# Nanobody variants against the Halomonas regulatory protein AlpA

The starting design was a nanobody (VHH) modelled against a helix and a neighboring loop of the prophage CP4-57 regulatory protein (AlpA) from Halomonas. All structures and binding outcomes described here were computational predictions, and none was measured.

Target sequence: MADPTRAATTGGNDTTAPEKQSASNAWHAWLSVKQLASRYGAHEATIWRWSREGRFVQPVKLAGNLTRWSLSDVESWEQAQREASA

Starting nanobody: QVQLQESGGGLVQAGGSLRLSCTTSGFTSSINLISWFRQAPGEEREFVGAIIVRFGNTYYADSVKGRFTISRDNAKNTFYLQMNSLKTEDTAVYYCAALEIDSALGSRTHYWGQGTQVTVSS

Folding the sequences together gives this model.
């Protein structure tokens, strides 16, 4: 099975959205499981399993059934992995 | 001005326990990640563990997992490294580091403490 520590060491691309109304603030707030799967080149089921197992960032349940991951927490986790690999 | 100060280091017998503190000051916004590192003489700095401050998720190097625990005291802006079942191999200078992330600007700023010596005798 994929190991989140190996996926994180490939690094991320820091892209900001150019939209108004602090688009960077709105853009950077939350990631879906689909966005995370794309980010790490993994299946969505893998992202759920990593979080469930405590090996990855815990998601936050927002209004109703909406589950999201904080971008800054994801970036913090990625940094911790890079530090562990250096 | 941003500062980190480690404290709580000292001499301890193998099998013993010690708690390190990392006191943060001068941060105007949230710290995203607090990490602990250690470095023995002549060796590269080694990751020990980290805490994602907002949600409290912790991560540890395999060499310390089950023995070391990171926690925080929000009232004092202080983070702790509780070290149990200490081994002579844990002898090192221990550093805390803070990471501020501004995802909007794509910037990351690291701050480091001065370190505190931990010596584990047999």
């Amino acid at each position: 099975m994929a190991d989140p520590t190996r996926a994180a060491t490939t690094g991320g691309n820091d892209t900001t959205a150019p939209e108004k109304q602090s688009a960077s603030n709105a853009w950077h707030a939350w990631l879906s499981v689909k966005q995370l799967a794309s980010r790490y080149g993994a299946h969505e089921a893998t992202i759920w399993r990593w979080s469930r197992e405590g090996r990855f960032v815990q998601p936050v349940k927002l209004a109703g059934n909406l589950t999201r991951w904080s971008l800054s927490d994801v970036e913090s986790w990625e940094q911790a992995q890079r530090e562990a690999s250096a | 001005q941003v500062q980190l100060q480690e404290s709580g280091g000292g001499l301890v017998q193998a099998g013993g326990s010690l708690r390190l503190s990392c006191t943060t000051s001068g941060f105007t916004s949230s710290i995203n990640l607090i990490s602990w590192f250690r470095q023995a003489p002549g060796e590269e700095r080694e990751f020990v563990g980290a805490i994602i401050v907002r949600f409290g998720n912790t991560y540890y190097a395999d060499s310390v997992k089950g023995r070391f625990t990171i926690s925080r005291d929000n009232a004092k802006n202080t983070f702790y490294l509780q070290m149990n079942s200490l081994k002579t191999e844990d002898t090192a200078v221990y550093y805390c580091a803070a990471l501020e992330i501004d995802s909007a600007l794509g910037s990351r700023t690291h701050y480091w403490g001065q370190g505190t010596q931990v010596t584990v005798s047999s």

Residues are numbered sequentially along each chain, not by an antibody scheme. The nanobody's CDR1 lay over the target helix from S76 to E83, and framework residues F37 and F47 covered its end around E83. CDR2 spanned the helix and the target loop around F56, while CDR3 met target E75 and Q79. Each candidate was made from, and compared with, the incumbent, the best design up to that point.

## The target helix and neighboring loop

Candidate 1, L33H with S103D, ranked lower than the starting design. In CDR1, L33 had rested against target S76, Q79 and A80, and in CDR3, S103 had hydrogen-bonded to target E75. No reliable pose emerged, but histidine may have fitted the helix poorly, or aspartate may have repelled E75.

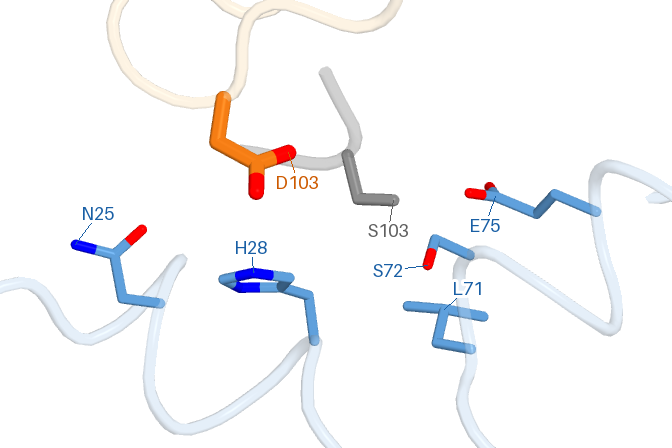
S103D overlaid on the incumbent's pose near target L71, S72 and E75, with the old side chain gray, the new one orange and target residues blue. Only one of the repeated predictions is pictured each time, with dashes for its possible hydrogen bonds; the text follows the consensus of the predictions, so the two can differ.

Computed binding went down with S35N and F55E in candidate 2. Binder S35 had hydrogen-bonded to target E83, and F55 had lain against target V60 and D73. The variant could not be placed confidently, although exchanging an aromatic ring for a carboxylate beside acidic D73 was a plausible liability.

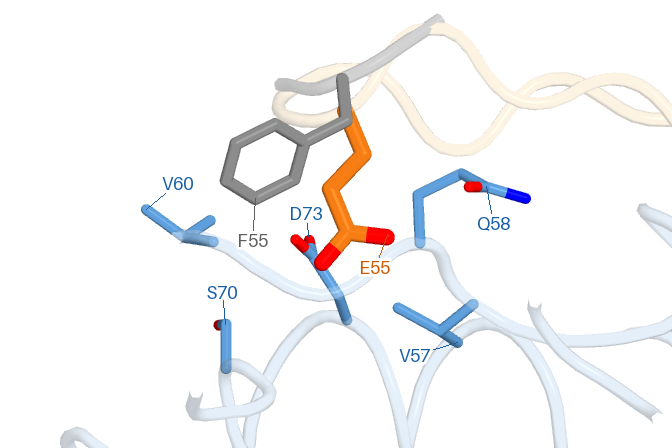
F55E overlaid on the incumbent's pose near target V57, Q58, V60 and D73.

Candidate 3 combined I101S and R108S in CDR3 and was disfavored by the calculation. Both original residues had engaged target E75, I101 through packing and R108 through a salt bridge. The new pose was uncertain, but serines probably sacrificed these contacts, outweighing any relief of repulsion between R108 and target R82.

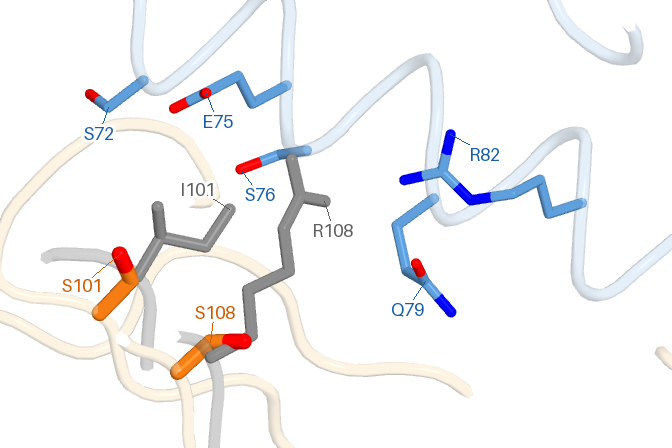
I101S and R108S overlaid on the incumbent's pose near target E75, Q79 and R82.

The CDR2 mutations A50R and Y59L, in candidate 4, were expected to hurt binding. A50 had only grazed target A80, while Y59 had leaned on target W77. Without a dependable pose, crowding by the long arginine and loss of aromatic packing both remained possible explanations.

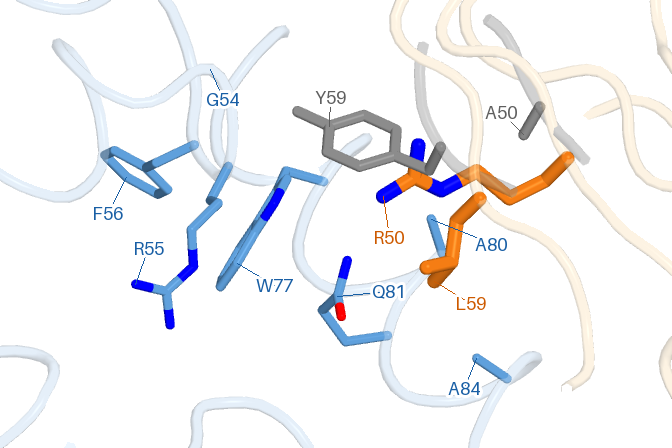
A50R and Y59L with target F56, W77, A80 and A84.

## CDR2 and CDR3 along the helix

With I52L and R108L in candidate 5, the modelled interface deteriorated. Binder I52 had contacted target D73, S76 and W77, and leucine at 108 could not retain the salt bridge to target E75. The prediction gave no trustworthy placement, and the effects of the two mutations could not be separated.

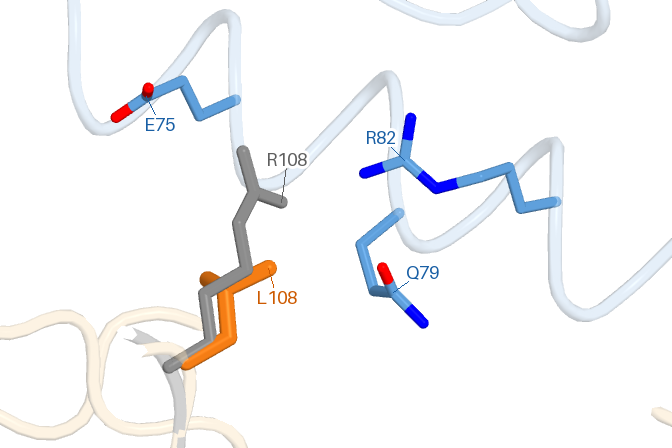
R108L overlaid on the incumbent's pose near target E75, Q79 and R82.

Candidate 6, L99N with S103D, ranked lower. Asparagine replaced a nonpolar side chain that had packed against target Q79, and aspartate again replaced the serine bonded to target E75. The pose was unresolved. Charge repulsion would fit both S103D candidates, although that mutation was never tested alone.

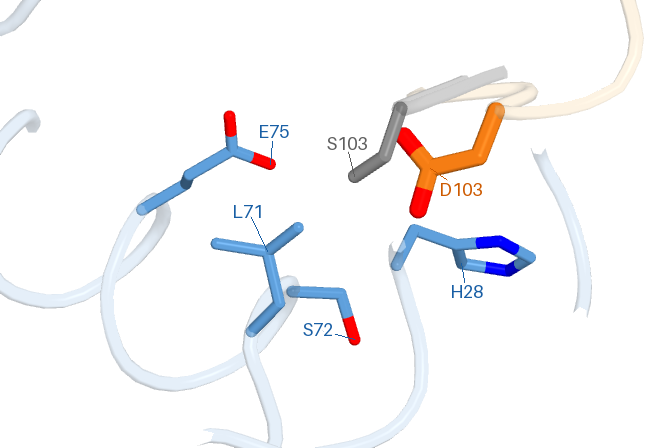
S103D overlaid on the incumbent's pose near target H28, L71, S72 and E75.

Candidate 7, I52L with S107R, ranked far higher and became the incumbent. L52 kept the packing against target S76 and W77 but left D73, while R107 brushed target K20, where serine had made no stable contact. The pose shifted: binder N57 moved its hydrogen bond from the backbone of target F56 to that of G54, I101 gained target S72, and Y59 lost target W77.

These contacts did not readily explain so large a gain, which may have reflected better overall seating. Neither mutation could be credited alone, but the tolerance of L52 here pointed to R108L as the likelier problem in candidate 5.

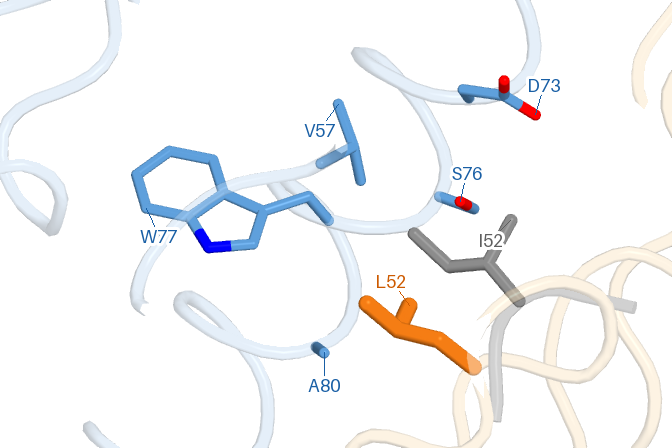
I52L with target V57, D73, S76, W77 and A80.

Computed binding went up with N57Y and L99W in candidate 8, and both were carried forward alongside L52 and R107. N57 had bonded to the backbone of target G54. Y57 instead packed against G54 and F56 and hydrogen-bonded to the F56 backbone and Q58. W99 preserved leucine's contact with target Q79 and added a hydrogen bond to E83.

The pose shifted again, bringing hydrogen bonds from binder N32 to target S76 and from binder S103 to target S72. Both new side chains combined a broad ring with a hydrogen-bond donor, which plausibly suited this partly polar surface, although their contributions were not isolated.

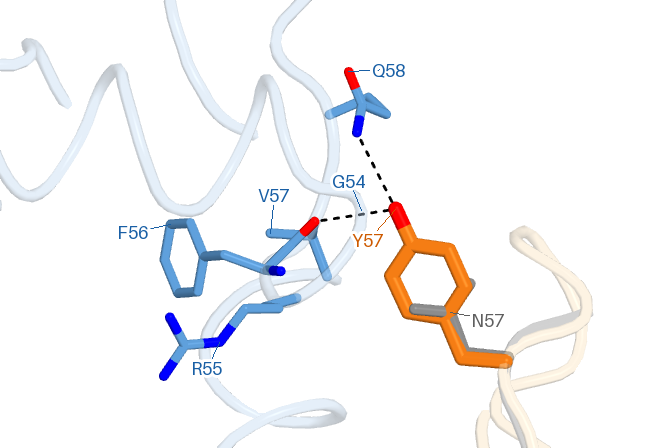
N57Y with target G54, R55, F56, V57 and Q58.

## The helix face from S72 to E83

Candidate 9 placed L33P and S35T in CDR1 and was strongly disfavored by the calculation. L33 had covered target Q79 and A80, and S35 had bonded to target E83. No reliable complex was obtained. Proline may have distorted the backbone, or threonine's extra methyl group may have misdirected its hydroxyl.

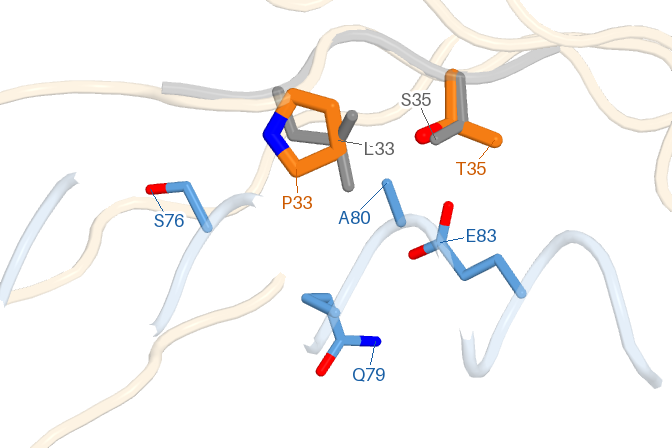
L33P and S35T overlaid on the incumbent's pose near target S76, Q79, A80 and E83.

L52H and R54L, in candidate 10, sent computed binding sharply down. In the incumbent, L52 had sat against target S76 and W77, and R54 had formed a salt bridge with target D73. The variant's placement was uncertain, but leucine could not supply that charge, and polar histidine probably matched W77 less well.

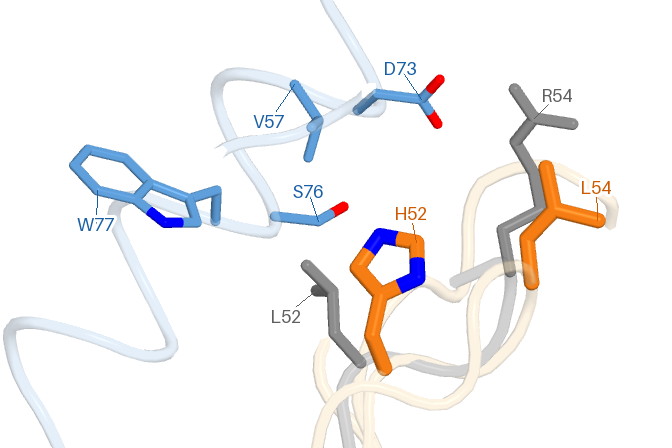
L52H and R54L overlaid on the incumbent's pose near target D73, S76 and W77.

Candidate 11 introduced S103F and A104V into CDR3 and ranked lower. S103 had nestled against target L71 and S72, with hydrogen bonds to S72 and E75, whereas F103 retained only packing against S72. V104 had no stable contact in place of alanine's faint one with target N25. As the pose shifted, binder W99 lost its bond to target E83, and R108 exchanged its bond to target Q79 for a salt bridge with E75, moving clear of R82. The improved charge pairing apparently did not repay the lost hydrogen bonds.

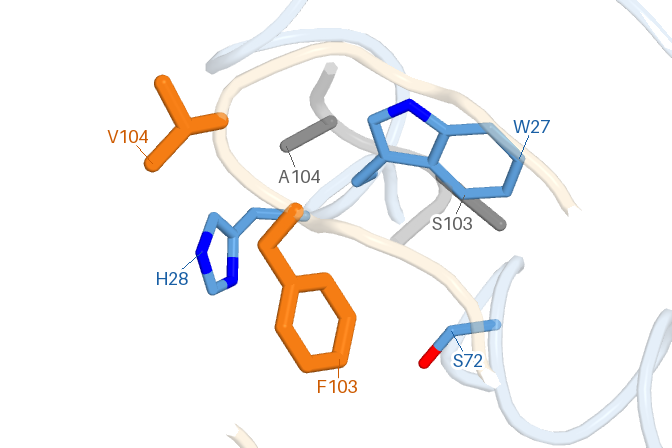
S103F and A104V near target W27, H28 and S72, with the incumbent overlaid on the new pose.

## CDR2 at the target loop

With F55V and D102N in candidate 12, the modelled interface deteriorated markedly. F55 had spread across target V57, Q58 and D73, whereas valine scarcely reached D73. In CDR3, N102 lost aspartate's marginal contact with target S72. In the shifted pose, binder Y57 gained target V57 but lost its G54 packing and F56 backbone bond, and N32 lost its bond to target S76. Removal of the ring seemed the likelier cause, although the charge change at 102 could not be excluded.

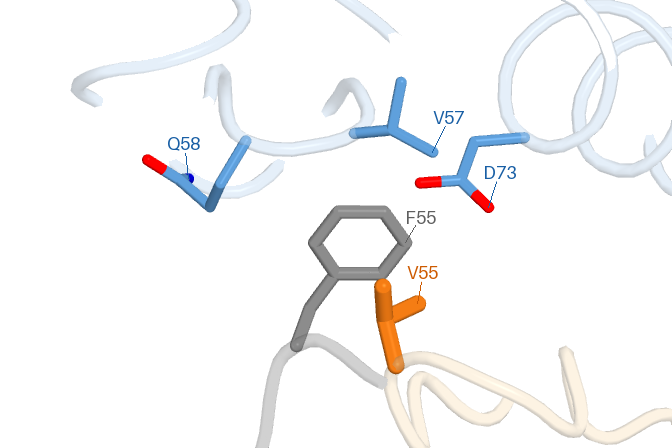
F55V with target V57, Q58 and D73.

Candidate 13, carrying Y57Q and A104L, was disfavored. Q57 hydrogen-bonded to the backbones of target G54 and F56 but lacked tyrosine's packing and its bond to Q58. L104 reached target A29 and Y59 gained a bond to target W77, while binder N32 and I101 lost their respective contacts with S76 and S72. The result suggested that backbone hydrogen bonds were an incomplete substitute for the ring.

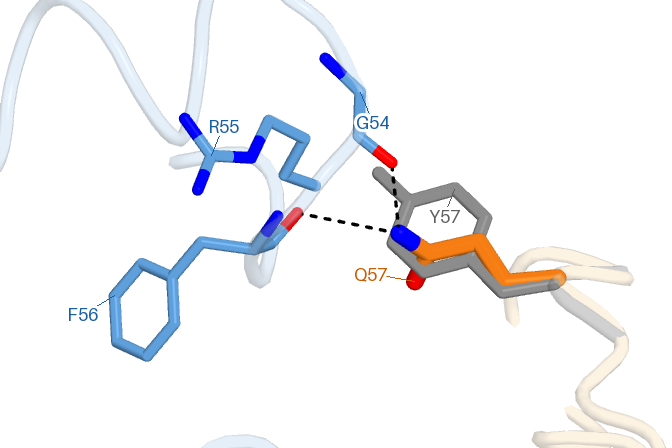
Y57Q near target G54, R55 and F56, with the incumbent overlaid on the new pose.

Y57W and Y59M together, in candidate 14, were expected to hurt. W57 bonded to the target G54 backbone and packed against W77, giving up tyrosine's contacts with F56 and Q58. M59 kept the contact with target A80 and added A84, but binder N32 and I101 again lost S76 and S72. Aromatic character alone thus seemed insufficient at 57, where tyrosine's shape and hydroxyl may have mattered.

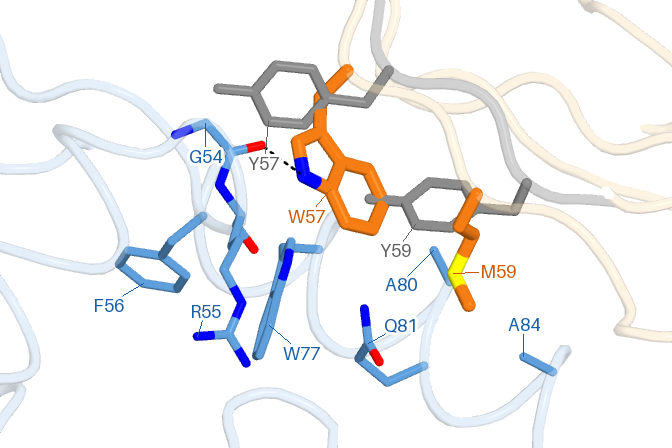
Y57W and Y59M with target G54, F56, W77, A80 and A84.

## CDR1 over the middle of the helix

Candidate 15, N32Y with L33Y, ranked far below the incumbent. N32 had hydrogen-bonded to target S76, beside the packing of L33 against Q79 and A80. The calculation found no convincing pose, possibly because adjacent tyrosines were too bulky to fit against the helix.

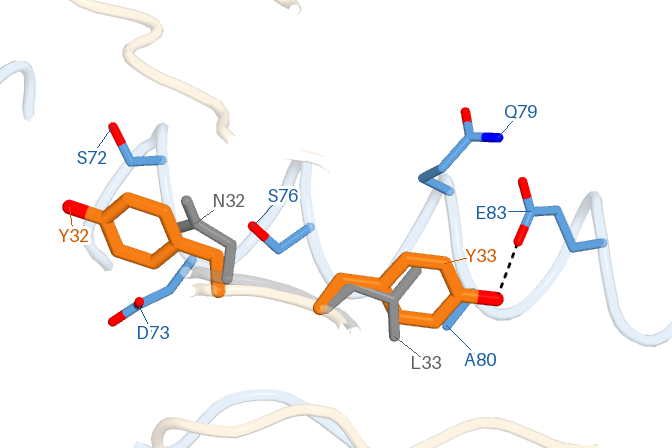
N32Y and L33Y with target S76, Q79, A80 and E83.

For N32D and L33Q in candidate 16, computed binding fell steeply. These mutations roughly preserved size, but put a charge on the partner of target S76 and a polar amide where leucine had met Q79 and A80. With the pose undetermined, the result only suggested that chemistry mattered here as well as bulk.

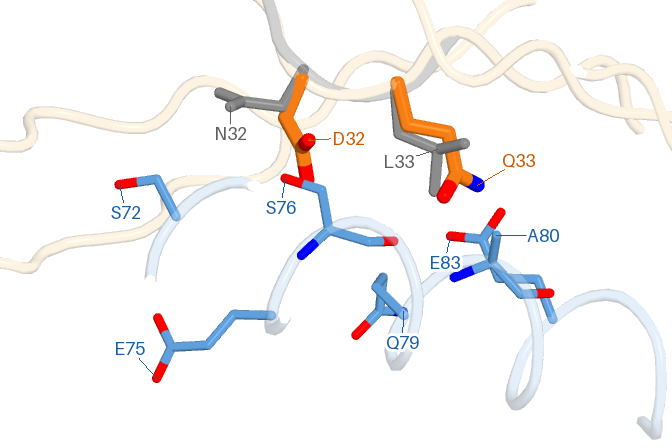
N32D and L33Q overlaid on the incumbent's pose near target E75, S76, Q79 and A80.

## The whole interface

Candidate 8 was the best design overall. It carried I52L, N57Y, L99W and S107R, ranked far above the start, and had a confidently predicted interface.

Final nanobody: QVQLQESGGGLVQAGGSLRLSCTTSGFTSSINLISWFRQAPGEEREFVGAILVRFGYTYYADSVKGRFTISRDNAKNTFYLQMNSLKTEDTAVYYCAAWEIDSALGRRTHYWGQGTQVTVSS

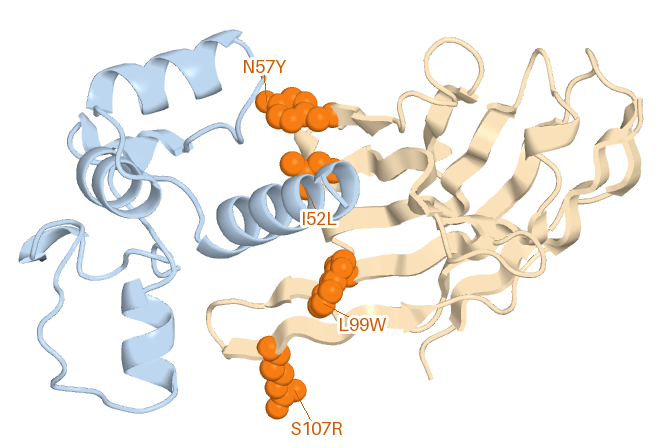
The final complex, with the target pale blue, the binder pale orange and side chains that differ from the start as orange spheres.

The predictions favored a binder that covered the target helix with nonpolar side chains: L33 against Q79 and A80, L52 against S76 and W77, I101 against S72, E75 and S76, and framework F37 and F47 around E83. They also favored aromatic F55 and Y57 at the target loop and W99 on the helix, with Y57 and W99 both packing and hydrogen-bonding. Compact polar binder residues completed the interface, with N32 bonding to target S76, S35 to E83, and S103 to S72 and E75. Among the binder's arginines, R54 paired with target D73 and R108 bonded to Q79, while the role of R107 remained unclear.

The calculations disfavored acidic residues beside target D73 or E75, polar, bulky or proline replacements for binder L33, loss of the ring at 55, glutamine or tryptophan in place of Y57, a large side chain at 103, and removal of R54 or R108. Because every candidate carried paired mutations, these preferences for individual positions remained inferences.